# Recognising a BRCT domain-containing protein with a minibinder

A protein surface that mixes exposed backbone, nonpolar side chains and charged groups makes competing demands on a partner. Covering the nonpolar parts can be favourable, but polar groups stripped of water need new hydrogen bonds. The target here, a BRCT domain-containing protein from Bilophila, presents such a surface to a 64-residue minibinder with four strands and a helix. All structures and binding effects described are computed, and none comes from experiment.

Target sequence: MHEQQTISREDPMFDHVESIDFSATFCFTGEFAFGDRKACEQATAQLGATVKPRPVKTGKCYVVVGTLSNPQWRSKSSGSKIDGAIASRAAGCKTFIIYEDDWAEALLDCQKARGIQPAPRFAPPRPVKNVYFLMPPQDLPTLRLAIENAGAKVRARFSPNVDCLVVPDGVSLTEEGLYCFPNVGPDTVGGLLDAVSDGRAVGEETFRECFI

Starting binder: MVRYSTMPFEKSDLYLATLVDGDQVAWIWIKKTKDGIKYAISGNPDERLARIARRILREMLEAQ

Co-folded model of the target and the binder:
């Protein structure tokens, strides 16, 4: 039943304001294409804004709704914030519910106008230190040199310390698919699945493109 | 729900990012070279994930 959908800008809950006041209070809810929530909050606070975990009723308050949020928001904590904001707006508070893209466009314009260098939009990346090849290629010695020059090392065995899992292209990364490899067993398959779900897996062709 | 994560390499101007949406995956990479910025989206994502990836890539490129 629950198909993945994004929130439409045309949803009647949204206010379409002429400008966004970055001295006001901001509350962020849902999932954001711009970056993780903390990065959205930090970028906004850098412009002088007050960021709160919940909408406020005093003063001007913007509730920014992430474009990647599930449309069935009423069944989640982000829906509670939106419902509260709608109630505050109906009660006459200066509460504005704004679409992520409208906030992001205004943010970037304001940063440009003030000469502010944009911060990274996602959590500071943990550098890749350990690379593991699910199926080591015959030219691994050449790839190892490139990987070492980039500040990482190639591990001979999988462990939870692997930061980058290189997988063959066209392979199902499910439990069943992983068991097709001779070096995968009950002791390792869970960690491999964790790496996949954490976004630490990359296809071999893509990986090679990054270094060549 | 789309998850986003990065795999940076400390000693290079390479940014590799992963977008995961259920069974769907896309990779975004940007690298600064002496000849300019190179980039791609890979992984054969469906239309929805590809649109999100293109939007993120565009914004990453504008931040350069």
């Amino acid at each position: 039943m629950h198909e993945q959908q994004t929130i439409s800008r045309e949803d009647p809950m949204f206010d379409h304001v002429e400008s966004i006041d970055f001295s006001a209070t901001f509350c962020f809810t849902g999932e954001f294409a711009f970056g993780d929530r903390k990065a959205c909050e930090q970028a906004t606070a850098q412009l002088g804004a007050t960021v709160k975990p919940r909408p406020v009723k005093t003063g001007k308050c913007y509730v920014v709704v992430g474009t990647l949020s599930n449309p069935q928001w009423r069944s989640k904590s982000s829906g509670s914030k939106i419902d509260g904001a709608i109630a505050s707006r109906a009660a006459g508070c200066k509460t504005f519910i704004i679409y992520e893209d409208d906030w992001a466009e205004a943010l970037l314009d304001c940063q440009k106008a003030r000469g502010i260098q944009p911060a990274p939009r996602f959590a500071p990346p943990r550098p890749v230190k350990n690379v593991y090849f699910l199926m080591p290629p015959q030219d691994l010695p050449t790839l190892r040199l490139a990987i070492e020059n980039a500040g990482a090392k190639v591990r001979a065995r999988f462990s939870p310390n692997v930061d980058c899992l290189v997988v063959p292209d066209g392979v199902s990364l499910t439990e069943e698919g992983l068991y097709c490899f001779p070096n995968v067993g009950p002791d390792t398959v869970g960690g491999l699945l964790d790496a996949v779900s954490d976004g630490r897996a990359v296809g071999e062709e893509t990986f090679r493109e990054c270094f060549i | 729900m789309v998850r986003y994560s990065t795999m940076p390499f400390e000693k290079s101007d390479l940014y590799l990012a992963t977008l995961v949406d259920g069974d769907q995956v896309a990779w975004i990479w940007i690298k600064k070279t002496k000849d300019g910025i190179k980039y791609a989206i890979s992984g054969n994502p469906d239309e929805r994930l590809a649109r999100i990836a293109r939007r993120i890539l565009r914004e990453m490129l504008e931040a350069q």

Each variant carries one substitution and is compared with the reference, the best design up to that point.

## M7Q

Met7, on the binder's first strand, lies against target Val128, Cys164 and Arg200. With glutamine in its place, the predicted effect is negative, and the starting design remains the reference. The variant cannot be placed reliably on the target, so its contacts are unknown. A polar amide plausibly suits this site less well than methionine's thioether.

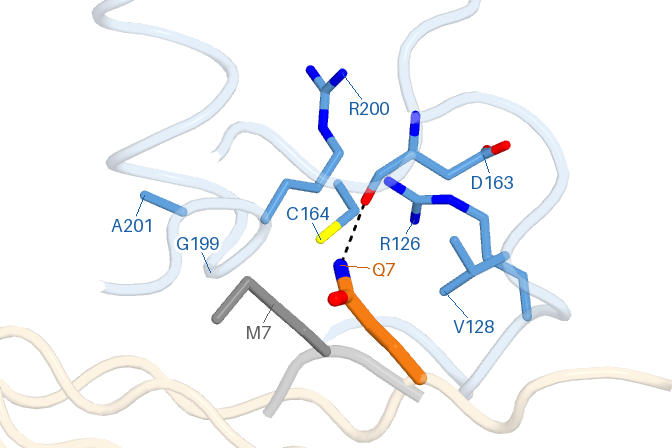
M7Q near target Val128, Cys164 and Arg200, with the old side chain in gray, the new one in orange and target residues in blue. Only one of the repeated predictions is pictured each time, with dashes for its possible hydrogen bonds; the text follows the consensus of the predictions, so the two can differ.

## M7V

Valine offers a short, branched alternative to the same methionine beside target Val128, Cys164 and Arg200. It underperforms in silico, and Met7 stays. Again no dependable binding geometry emerges. Taken together, the two variants suggest that the position needs both reach and nonpolar character.

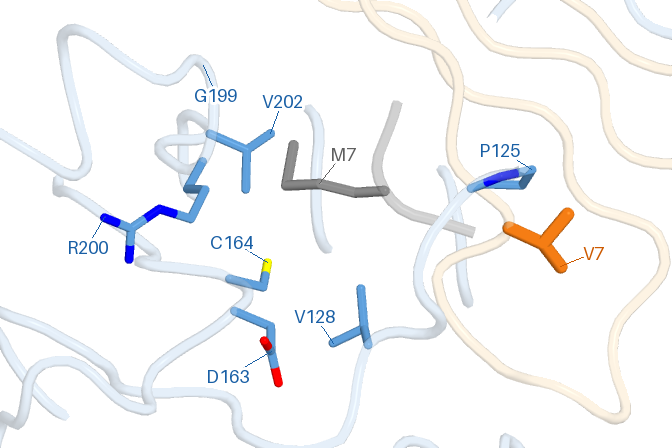
M7V, laid onto the earlier design's pose, near target Val128, Cys164 and Arg200.

## P8S

Binder Pro8, next along the strand, touches target Pro125 and Arg126 and pairs its backbone with that of Val128. Serine makes the modelled interaction much stronger, and this variant becomes the reference.

The binder shifts on the target. Ser8 keeps the Pro125 contact and now forms backbone hydrogen bonds with both Arg126 and Val128, while binder Tyr4 and Thr6 gain contacts along target residues 121 to 123. Proline lacks an amide hydrogen and restricts the backbone, so removing it probably lets the strand pair more fully with this target loop.

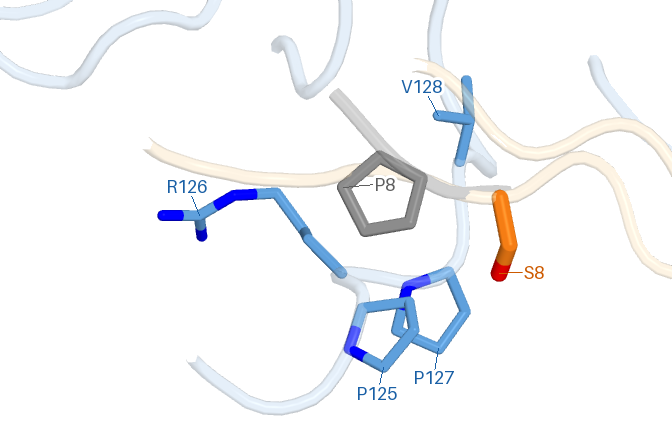
P8S alongside target Pro125, Arg126, Pro127 and Val128.

## V20I

Val20, on the binder's second strand, has no persistent contact with the target. Isoleucine, larger by one carbon, outperforms it in silico and is carried forward. Ile20 only grazes target Val196, Ser197 and Gly199. Binder Arg3 gains a hydrogen bond to the Ser197 backbone, while the recent gains at Tyr4 and Thr6 disappear. A small resettling of the sheet may contribute, but the contacts give no clear explanation.

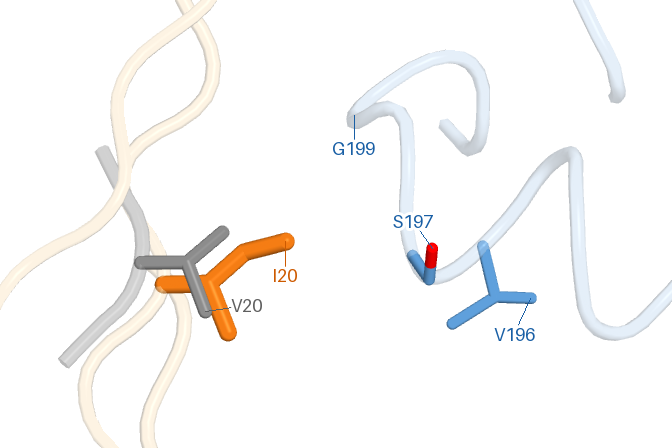
V20I near target Val196, Ser197 and Gly199.

## R55V

In the reference, Arg55 of the binder's helix rests against target Ala104. Exchanging it for valine leaves the modelled interaction about the same, so arginine is retained. Val55 meets target Ala33 and Phe34 instead, and binder Glu10 gains a salt bridge to target Lys129. One set of contacts appears to compensate for another.

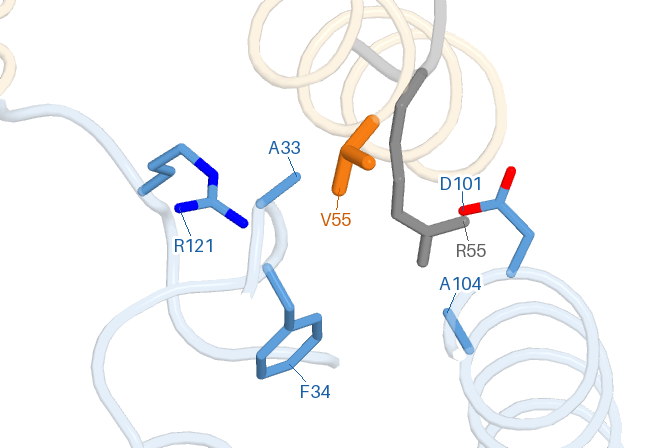
R55V among target Ala33, Phe34, Asp101 and Ala104.

## T18H

Thr18, on the binder's second strand, sits against target Gly199 and hydrogen-bonds to its backbone. Histidine here is expected to hurt considerably and is not adopted. It keeps both interactions and even adds a hydrogen bond to the backbone of target Ala201. However, binder Met7 loses target Val202, and binder Ser42 switches its hydrogen bond from target Glu209 to Thr206. The ring may be too bulky for so close an approach to the target backbone.

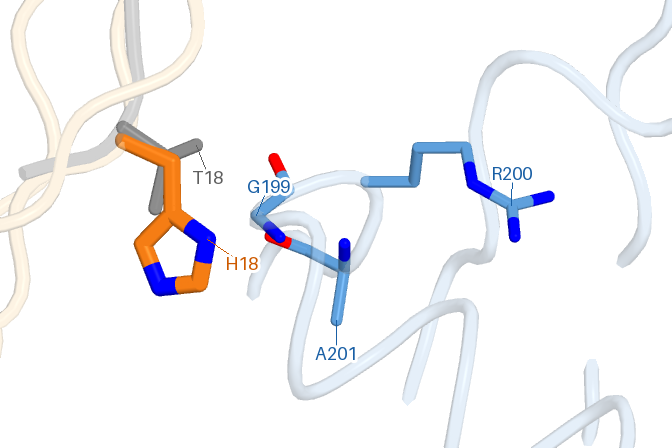
T18H beside target Gly199, Arg200 and Ala201, with the old binder laid onto the new pose.

## T18L

Leucine removes the hydroxyl of binder Thr18, the partner of target Gly199, and adds nonpolar bulk. The predicted effect is strongly negative, so Thr18 stays. Leu18 still touches Gly199 but loses the hydrogen bond, and the binder again gives up its Met7 contact with Val202 and its Ser42 bond to Glu209. Since histidine bonds here and also fares poorly, excess size is the likelier shared cause.

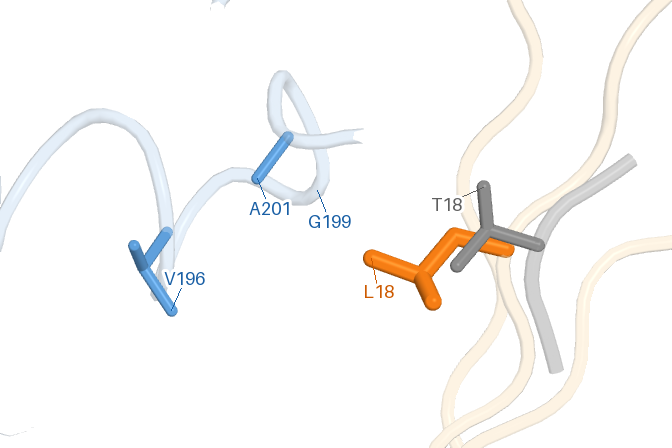
T18L near target Val196, Gly199 and Ala201.

## S5F

Ser5, on the binder's first strand, hydrogen-bonds to the backbone of target Asp198 and Gly199. A phenylalanine variant outperforms the reference in silico and replaces it. The hydrogen bonds are gone, but the ring lies against target Arg126, Asp198, Gly199 and Arg200. Binder Thr6 regains target Phe122, and the helix adds contacts with target Leu68 and Glu105. Covering a surface that spans two target loops probably repays the loss of polar bonds that water could also supply.

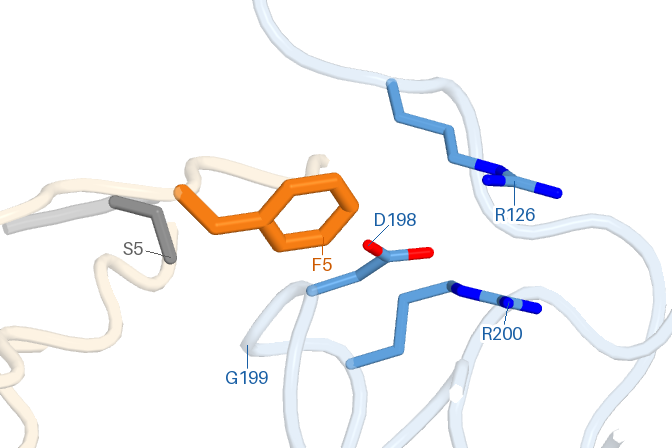
S5F among target Arg126, Asp198, Gly199 and Arg200.

## R51V

From the binder's helix, Arg51 hydrogen-bonds to target Thr6, Ile7, Thr67 and Tyr99 and leans on Thr6, Thr67 and Leu68. The predicted effect of valine is neutral, and the reference stands. Val51 preserves the packing without the hydrogen bonds. Elsewhere, binder Phe9 gains target Val131 and binder Ile56 loses target Arg121. The arginine's network may return little more than it costs to desolvate and immobilise the side chain.

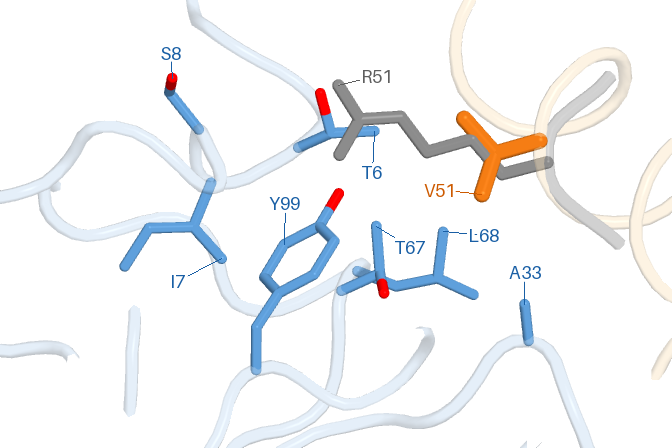
R51V facing target Thr6, Thr67, Leu68 and Tyr99.

## L14K

Leu14, on the binder's second strand, covers target Cys210 and Phe211. When it becomes lysine, the modelled interaction gets much weaker, and leucine is kept. Lys14 reaches the same residues and adds a hydrogen bond to the Phe211 backbone, while binder Phe5 loses target Arg126 and Arg200. Bringing a charge onto a nonpolar patch probably costs more than the new bond returns.

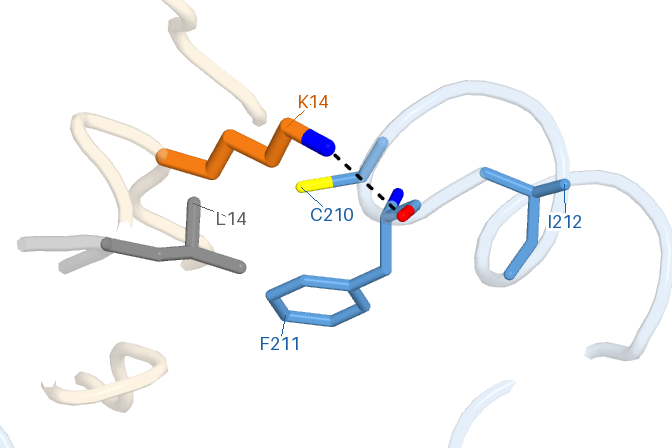
L14K beside target Cys210, Phe211 and Ile212.

## T6V

The binder's Thr6 touches target Phe122 and Pro125 and pairs with the backbone of Arg126. Valine, similar in shape but lacking the hydroxyl, performs about equally in silico and is not carried forward. It loses Phe122 but retains Pro125 and the backbone bond, which suggests that the hydroxyl contributes little.

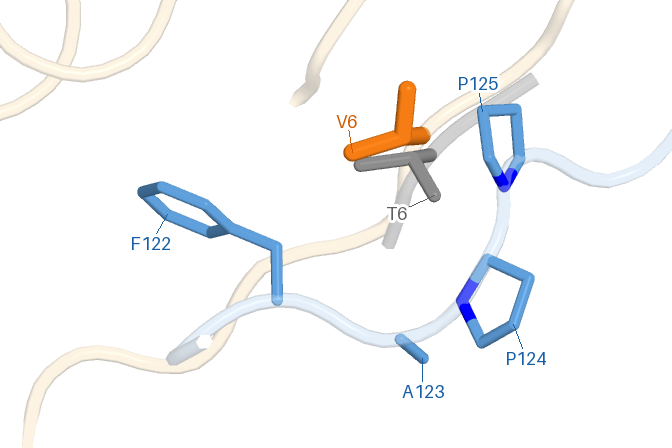
T6V along target Phe122, Ala123, Pro124 and Pro125.

## E47F

Glu47, in the binder's helix, makes only glancing contact with the target's Thr6. Phenylalanine is expected to hurt, so glutamate remains. The ring finds target His2, but binder Phe5 loses target Arg126 and Arg200, and binder Thr6 loses target Phe122. A peripheral contact near the target's chain end may be poor compensation, although the link to those distant losses is unclear.

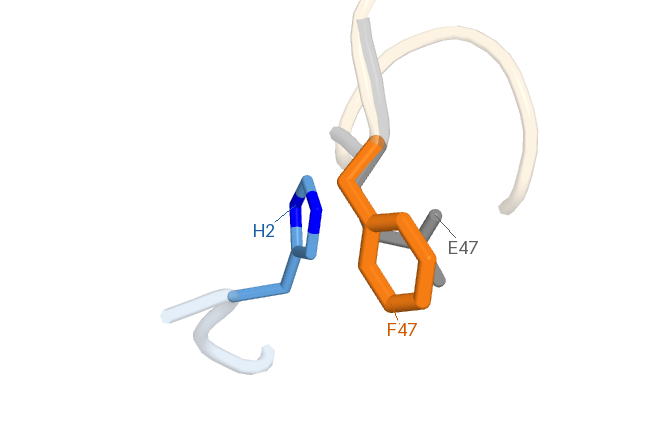
E47F near target His2, with the old binder laid onto the new pose.

## W29N

Trp29, on the binder's third strand, lies across target Glu209 and Cys210 and hydrogen-bonds to Glu209. The asparagine variant underperforms by a wide margin in silico and is set aside. Asn29 scarcely reaches target Thr206, Glu209 and Cys210, and the hydrogen bond is lost. The indole apparently provides a broad surface and a well-placed donor that a short amide cannot match.

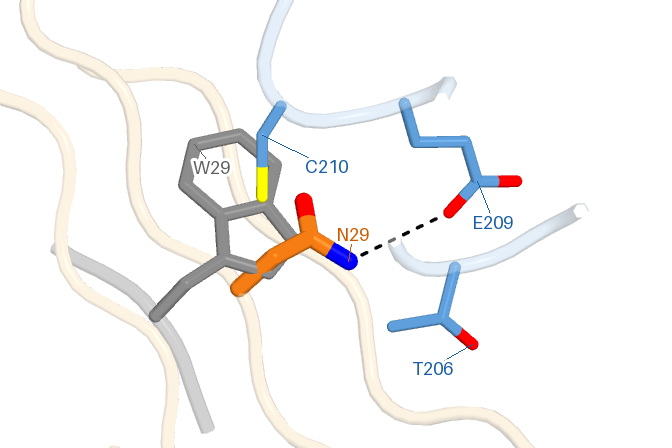
W29N facing target Thr206, Glu209 and Cys210.

## T6F

This substitution puts an aromatic ring at binder Thr6, which adjoins target Phe122 and Pro125 and bonds to the Arg126 backbone. The modelled interaction is essentially unchanged, and threonine stays. Phe6 keeps the same partners. Together with the valine result, this suggests that the position works mainly through its backbone.

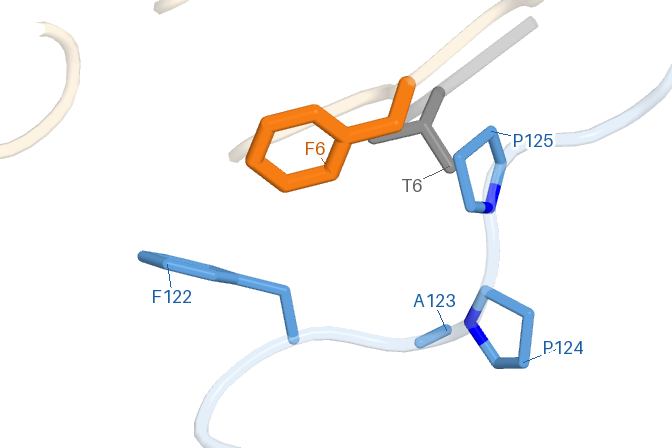
T6F along target Phe122, Ala123, Pro124 and Pro125.

## S8R

Binder Ser8 touches target Pro125 and pairs with the backbone of Arg126 and Val128. For arginine the predicted effect is negative, and serine is retained. Arg8 preserves these contacts, but binder Phe5 loses target Arg126 and Arg200. A long cationic side chain may sit poorly near Arg126, so an available backbone amide seems to be only part of what this position needs.

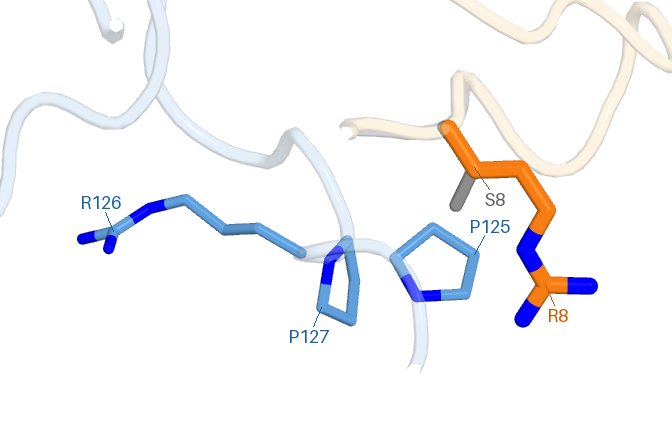
S8R alongside target Pro125, Arg126 and Pro127.

## K11W

Lys11, in a binder loop, touches target Ala150 and Gly151 and shares a backbone hydrogen bond with Ala150. Tryptophan makes the modelled interaction far weaker, and the reference is unchanged. Trp11 contacts target Val128, Ala150, Ala152, Cys210 and Phe211, but the backbone bond disappears and the binder shifts, losing contacts at its own Phe5 and Thr6. The ring probably competes for a patch already served by binder Phe9 and Leu14.

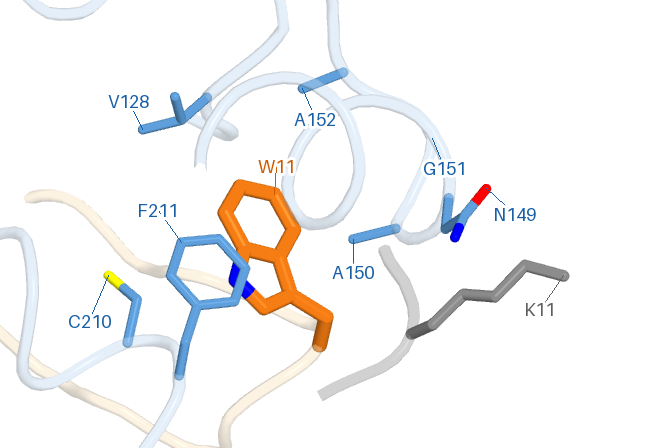
K11W among target Val128, Ala150, Ala152, Cys210 and Phe211.

## P8S+V20I+S5F

The best design of the series carries P8S+V20I+S5F. It far outperforms the starting binder in silico, and its interface is predicted with confidence.

Final binder: MVRYFTMSFEKSDLYLATLIDGDQVAWIWIKKTKDGIKYAISGNPDERLARIARRILREMLEAQ

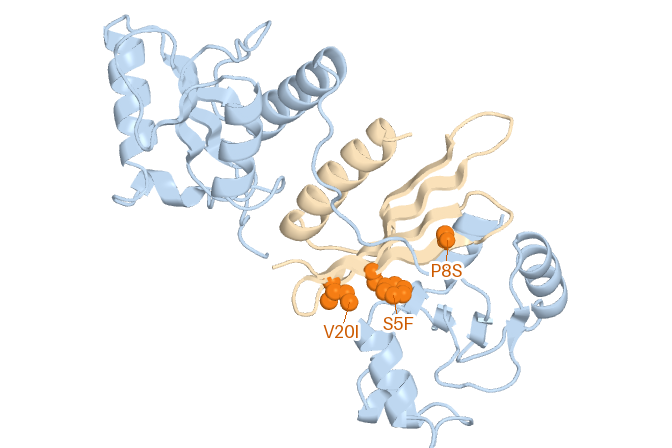
The whole final complex, with the target in pale blue, the binder in pale orange and the side chains of P8S+V20I+S5F as orange spheres.

## What this target wants from a binder

The predictions favor a first strand that pairs with the backbone of target Arg126 and Val128. On that binder strand, they prefer small serine to proline or arginine at position 8, an aromatic ring at 5 and long, nonpolar methionine at 7. Position 6 tolerates varied side chains.

Across the rest of the binder's sheet, they favor nonpolar leucine at 14 against target Cys210 and Phe211, compact threonine at 18 against target Gly199, isoleucine over valine at 20, and tryptophan at 29 over target Glu209 and Cys210. Binder Phe9 and Trp27 also make broad contacts, though no variant tests them. On the helix, either Arg51 or Arg55 can give way to valine with little predicted change.

The substitutions expected to hurt most put charge at binder position 14, bulk at 18, a short side chain at 29 or a large aromatic group at 11. An aromatic ring at 47 is also disfavored. In these models, an added hydrogen bond or nonpolar contact is a poor trade when it unsettles the fit of the sheet.